Nanobody design against an isochorismatase-like protein

The target was an isochorismatase-like domain-containing protein from Pseudomonadota.

Target sequence: MKTALLVIDVQNEYFAGGKFPQENADETAQKIAAEIHRAQTDGRLVVGVRHVSPEGAALFARGSHGADLHTSVADLLSDKPLVQKAHADCFLETDLAEILTRHSIEALDICGMMTQNCVTHTALSPAAAAYRVRVLGGLCAAPSELIHQIALRALADRTAVV

Starting nanobody, numbered sequentially along the chain: QVQLVESGGGLVQAGGSLRLSCAASGYTESFSIYGWFRQAPGKEREGVAAMSPDGRLALYADSVKGRFTISRDKGKNTVYLQMDSLKPEDTATYYCAALKFGQDEPFKMHWGQGTQVTVSS

All structures and binding outcomes below were predicted by computer, and none was measured.

1. The first mutant was L57K/L99R. In the starting nanobody, L57 in CDR2 lay against target I150 and R153, and L99 in CDR3 against target Q116 and I147. Predicted binding was greatly reduced, and the start remained the parent. No reliable bound arrangement emerged. Placing positive charges beside isoleucines and an arginine was probably unfavorable, but the two mutations could not be judged separately.

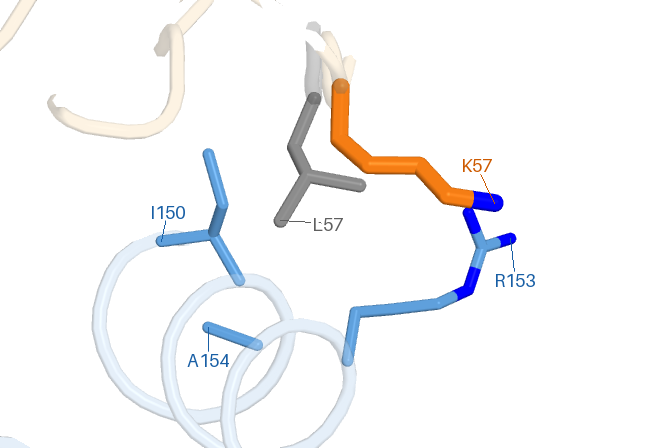
L57K laid onto the parent's pose near target I150, R153 and A154, with the old side chain gray, the new one orange and target residues blue. Each close-up shows one of several predicted models, with close polar atoms joined by dashes; the text follows the consensus of the predictions, so the two can differ.

2. F107L changed a CDR3 phenylalanine that nestled among target Y14, F20, L59 and M114. The mutant ranked lower and was dropped. Leucine retained only the contact with M114, suggesting that it was too small to fill this largely hydrophobic pocket.

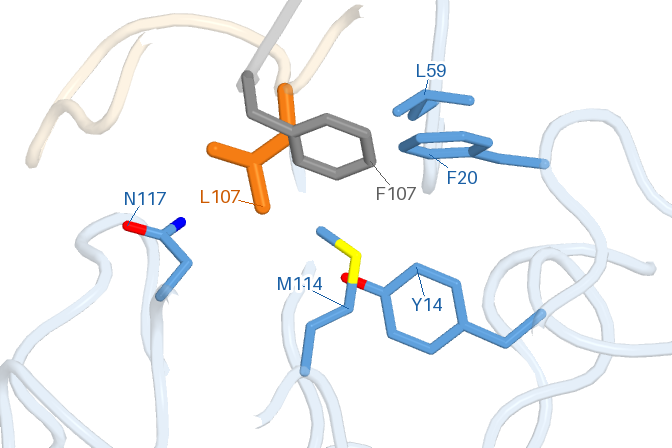
F107L with target Y14, F20, L59, M114 and N117.

3. In F31L/L57F, the CDR1 residue F31 had no consistent target contact, while L57 touched target I150 and R153. The pair was predicted to be beneficial and became the parent. L31 stayed clear of the target, and F57 rested on R153, where a flat ring can suit arginine's planar end. Binder R56 gained a salt bridge to target D157 and the G102 backbone a hydrogen bond to target H121, although binder F101 and F107 lost some contacts. Position 57 seemed the likelier contributor, but it was not tested alone.

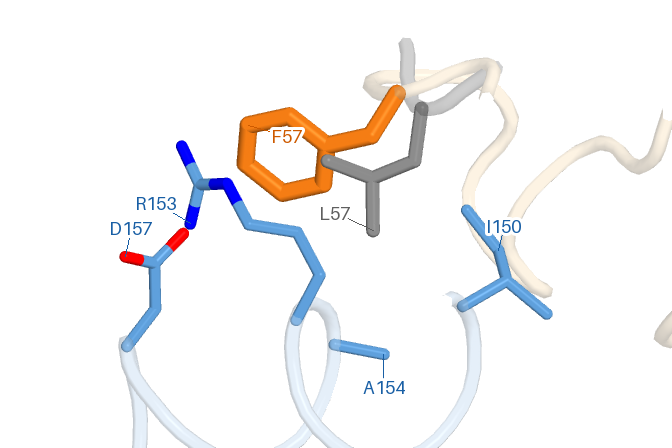
L57F with target I150, R153, A154 and D157.

4. Q103A shortened a CDR3 glutamine that hydrogen-bonded to the backbone of target A88 and D89 and lay against D89 and L92. This mutant was predicted to bind more weakly and was not kept. Alanine made only a backbone hydrogen bond to target H121, and neighboring contacts shifted. Glutamine's length and amide probably helped moor CDR3 to this target loop.

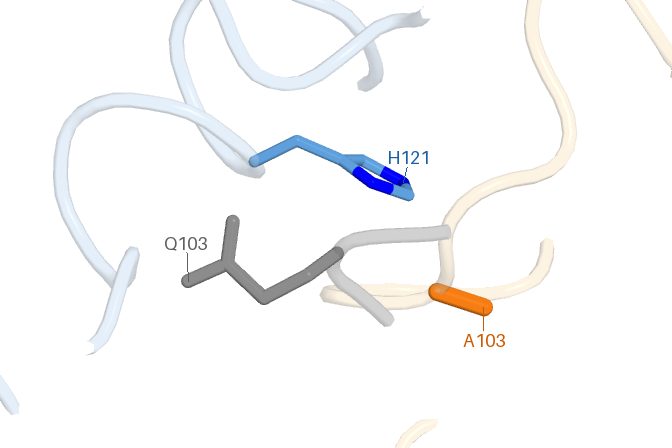
Q103A beside target H121, with the old binder laid onto the new pose.

5. F57W/L59V altered two CDR2 residues: F57 touched target R153, and binder L59 touched target Q149 and I150. Predicted binding was reduced, so the parent stood. W57 reached D157 as well as R153, and V59 added target L146 to its neighbors. However, the G102 bond to target H121 and the Q103 contact with target L92 disappeared. The reshaped CDR2 may have seated CDR3 less well, though neither mutation could be singled out.

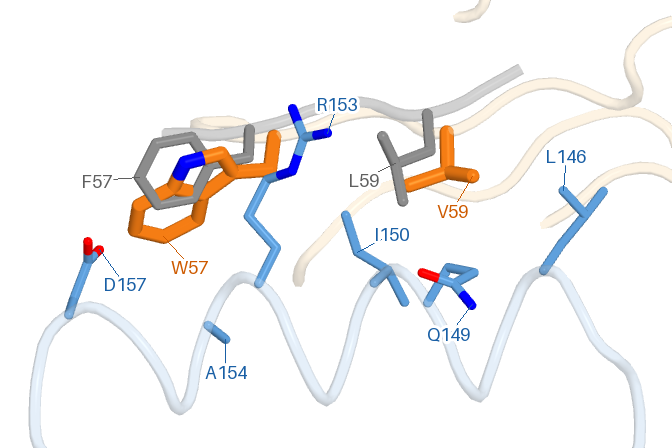
F57W and L59V with target L146, Q149, I150, R153, A154 and D157.

6. F107L was tried on the current parent, where F107 contacted target H51, L59, F60, M114, N117 and C118. The mutant ranked far lower and was discarded. Leucine touched only F20 and M114, and binder M109 lost its contact with target F20. As before, the smaller side chain apparently could not span the pocket as the ring had.

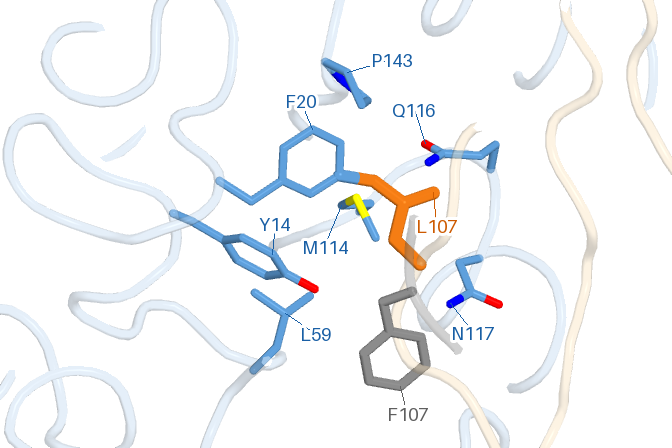
F107L with target Y14, F20, L59, M114, Q116, N117 and P143.

7. M109S replaced a CDR3 methionine lying across target F20, P143 and I147. The mutation was predicted to be deleterious and was not retained. Serine only grazed F20, and binder F107 lost contact with target N117 and C118. A short polar side chain probably left this nonpolar patch poorly covered.

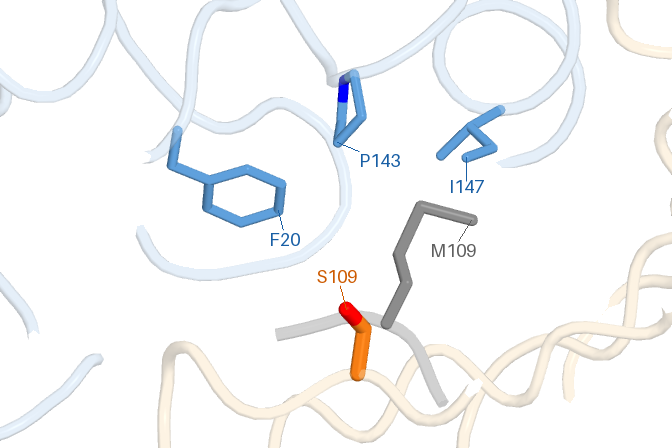
M109S with target F20, P143 and I147.

8. A58F/Q103L combined a change at CDR2 A58, which just brushed target I150, with one at Q103, the hydrogen-bonding partner of target A88 and D89. Predicted binding fell sharply, and the parent was kept. F58 gained no real contact, while L103 lost the hydrogen bonds and only skimmed target A88 and H121. Losing the amide was a plausible cause, consistent with Q103A, but the bulk at 58 may also have mattered.

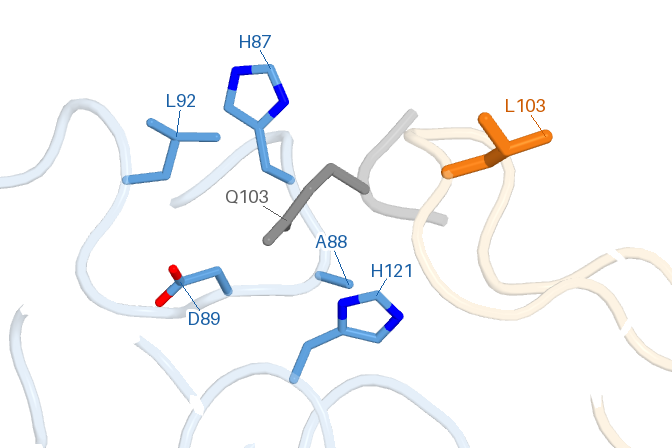
Q103L with target H87, A88, D89, L92 and H121.

9. S52Q/R56P changed CDR2 residues that had touched target I150 and formed the salt bridge with target D157, respectively. The mutant was predicted to bind much more weakly and was set aside. Q52 still met I150, but P56 made no lasting contact, and several CDR3 contacts vanished. Proline removed the charge and may have distorted the loop, although a cost from the larger residue at 52 could not be excluded.

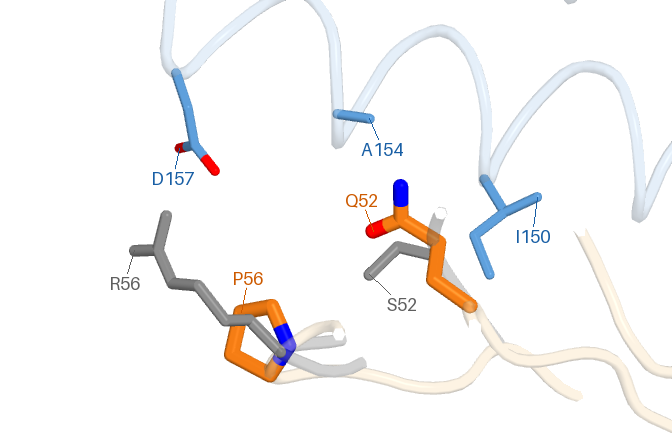
S52Q and R56P with target I150, A154 and D157.

10. Q103P put proline in place of the glutamine that engaged target A88, D89 and L92. It ranked lower than the parent, which was retained. P103 made a backbone hydrogen bond to target H87, but the original contacts were lost, as was the G102 bond to target H121. Proline has neither a backbone NH nor a side-chain amide, so it probably could not replace glutamine's attachment.

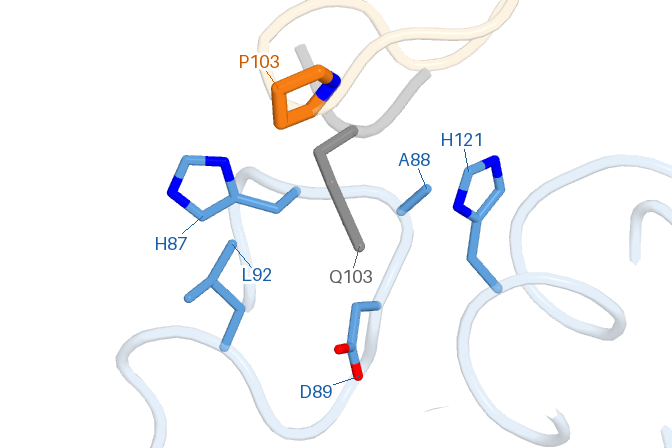
Q103P with target H87, A88, D89, L92 and H121.

11. F101S exchanged a CDR3 ring that leaned on target H121 for a small polar residue. Predicted binding was improved, and this mutant became the parent. S101 hydrogen-bonded to H121 through its backbone. Removing bulk may have let the loop settle more comfortably against a polar part of the target.

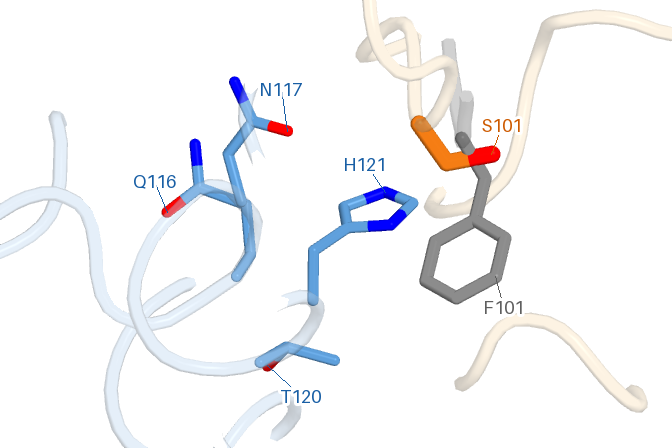
F101S with target Q116, N117, T120 and H121.

12. L59E introduced a negative charge where binder L59 touched target Q149 and I150. The mutation was predicted to be neutral and was not adopted. E59 kept both contacts and added a salt bridge to target R153, while binder M109 lost target P143. The cost of stripping water from the carboxylate may have offset the new ion pair.

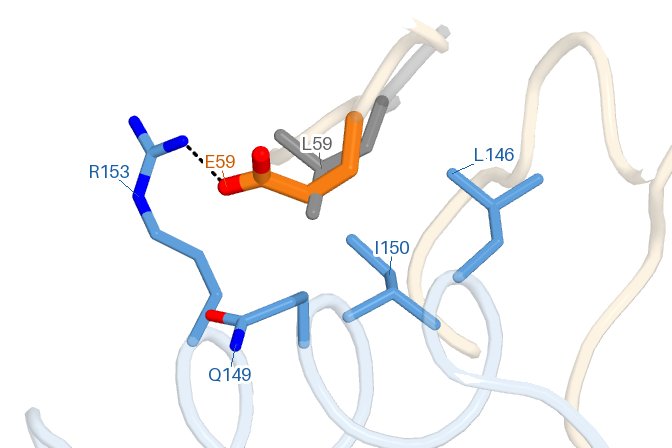
L59E with target L146, Q149, I150 and R153.

13. In A58S/F107Y, the parent's A58 had only glancing contact with target I150, and F107 sat among target H51, F60, M114 and N117. The mutant ranked lower, leaving the parent in place. S58 remained marginal, while Y107 touched more of the pocket and hydrogen-bonded to H51. These contacts did not explain the decline. Burying a hydroxyl may have been costly, or the change at 58 may have been responsible.

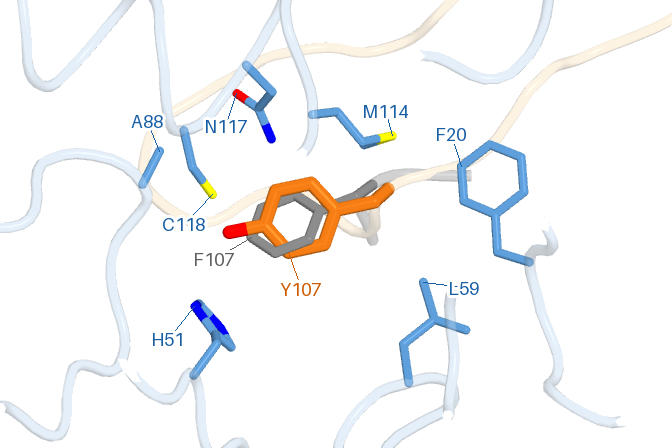
F107Y with target F20, H51, L59, A88, M114, N117 and C118.

14. E29P/Q103P introduced two prolines. E29 in CDR1 had no regular target contact, whereas Q103 now hydrogen-bonded to target A88, D89 and H121 and touched H87 and L92. The pair was predicted to be strongly deleterious and was dropped. P29 made no steady contact, P103 merely brushed H87 and A88, and binder D104 lost its hydrogen bond to H87. This agreed with the earlier Q103P result, though P29 may have added to the penalty.

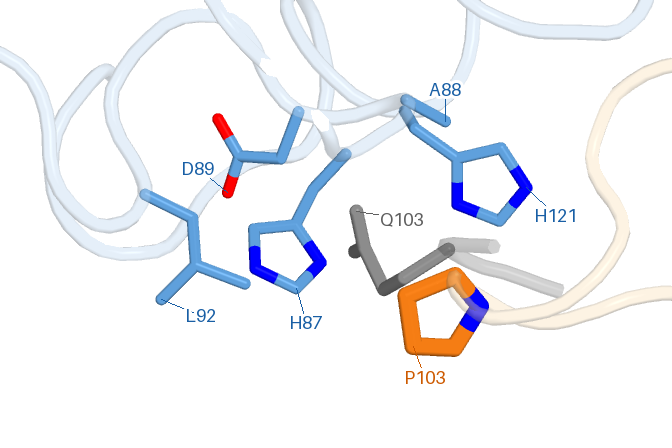
Q103P in the double mutant, with target H87, A88, D89, L92 and H121.

15. A58Y/F107L enlarged the residue at the edge of target I150 and shrank the one contacting target H51, F60, M114 and N117. Predicted binding was greatly reduced, and neither mutation was kept. Y58 still hardly reached I150, and L107 made only faint contacts. An underfilled pocket was again a likely cause, with the effect of Y58 unresolved.

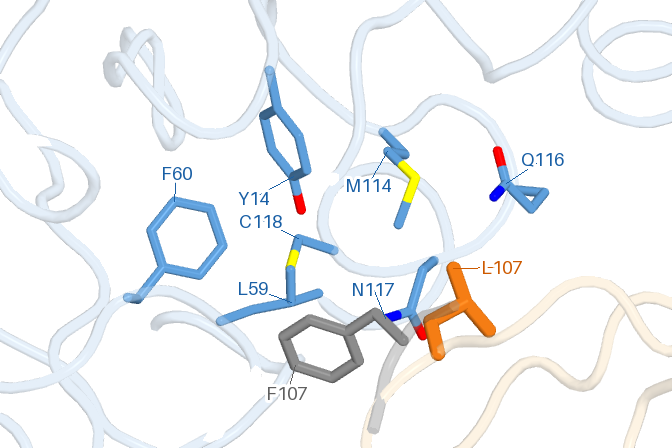
F107L with target Y14, L59, F60, M114, Q116, N117 and C118.

16. M109I placed a branched hydrophobic residue where methionine touched target F20, P143 and I147. The mutant was predicted to bind more weakly and was not carried forward. I109 kept F20 and P143 but lost I147. Binder F37 and L99 also lost contacts, although S101 gained hydrogen bonds. Taken with M109S, this suggested that methionine's reach and flexibility mattered, beyond hydrophobicity alone.

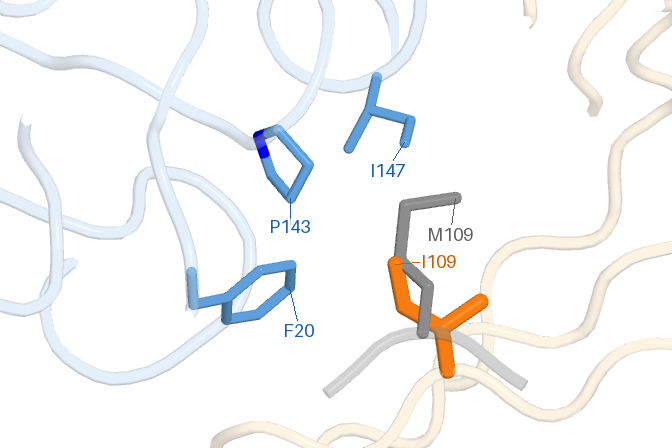
M109I with target F20, P143 and I147.

17. P106I/K108F changed the CDR3 residues flanking F107. P106 had no persistent target contact, and K108 touched target L59. The mutant ranked higher and became the parent. I106 contacted target H51, L59 and F60, and F108 contacted target F20 and L59. Binder S101 gained hydrogen bonds to target Q116 and N117, while F107 lost target H51 and Q103 its bond to target H121. Broader hydrophobic coverage probably explained the gain, which could be credited only to the pair.

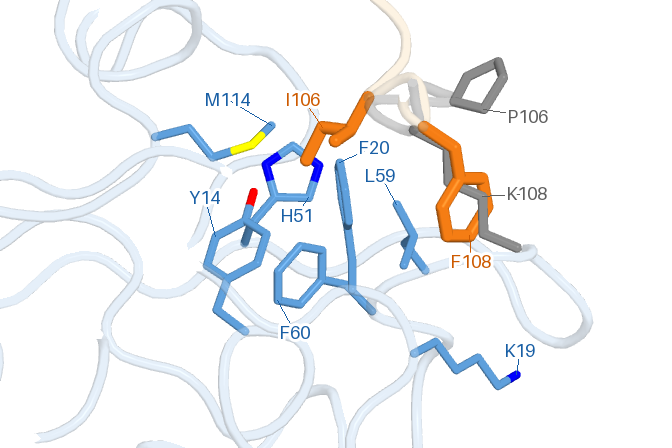
P106I and K108F with target Y14, K19, F20, H51, L59, F60 and M114.

18. G102T/D104T replaced two CDR3 residues: G102 hydrogen-bonded through its backbone to target N117, and D104 hydrogen-bonded to target H87. Predicted binding was essentially unchanged, and the parent stayed. The T102 backbone bonded to N117 and H121, and the T104 backbone to H87 and A88, while Q103 rearranged its bonds. One polar network appeared to have been traded for a comparable one.

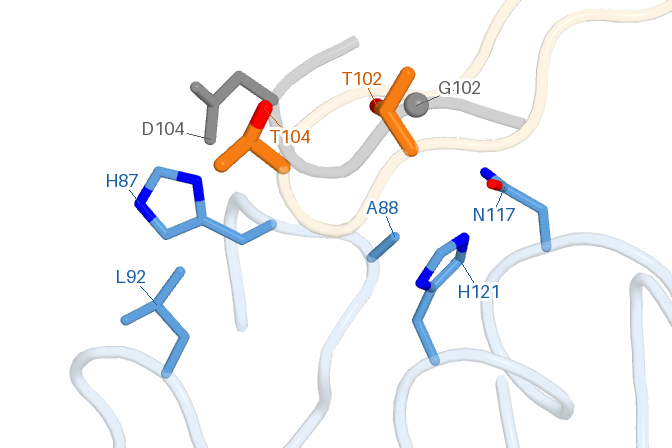
G102T and D104T with target H87, A88, L92, N117 and H121.

The best design was mutant 17, carrying F31L/L57F/F101S/P106I/K108F. It ranked far higher than the start, and its interface was predicted with confidence.

Final sequence: QVQLVESGGGLVQAGGSLRLSCAASGYTESLSIYGWFRQAPGKEREGVAAMSPDGRFALYADSVKGRFTISRDKGKNTVYLQMDSLKPEDTATYYCAALKSGQDEIFFMHWGQGTQVTVSS

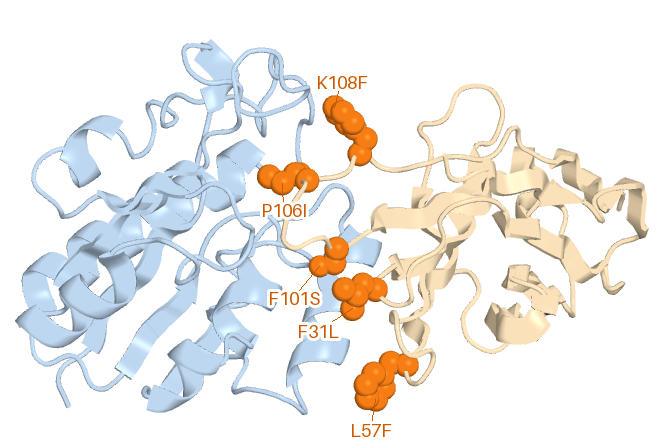
The final complex, with the target pale blue, the nanobody pale orange and side chains that differ from the start shown as orange spheres.

The predictions favored a CDR3 with both hydrophobic and polar stretches. I106 and F108 together covered target H51, L59, F60 and F20, and the long, flexible M109 bridged target F20, P143 and I147. Phenylalanine was preferred over leucine at 107, although it was not a main contact in the final model and was not retested there. On the polar side, a small serine was favored at 101, near target Q116, N117 and H121, and glutamine at 103, bonded to the backbone of target A88 and D89. Positions 102 and 104 tolerated a pair of threonines.

Around target I147 and I150, the best model used the nonpolar binder residues I33, A50, L59 and L99, with F57 against target R153 and R56 paired with target D157. Glutamate at binder 59 was tolerated without predicted gain. The predictions argued against alanine or proline at 103 and serine or isoleucine at 109. With less certainty, because these came only in pairs, they also disfavored positive charges at 57 and 99, proline at 56 and aromatic residues at 58. Extra contacts or hydrogen bonds did not by themselves ensure tighter predicted binding.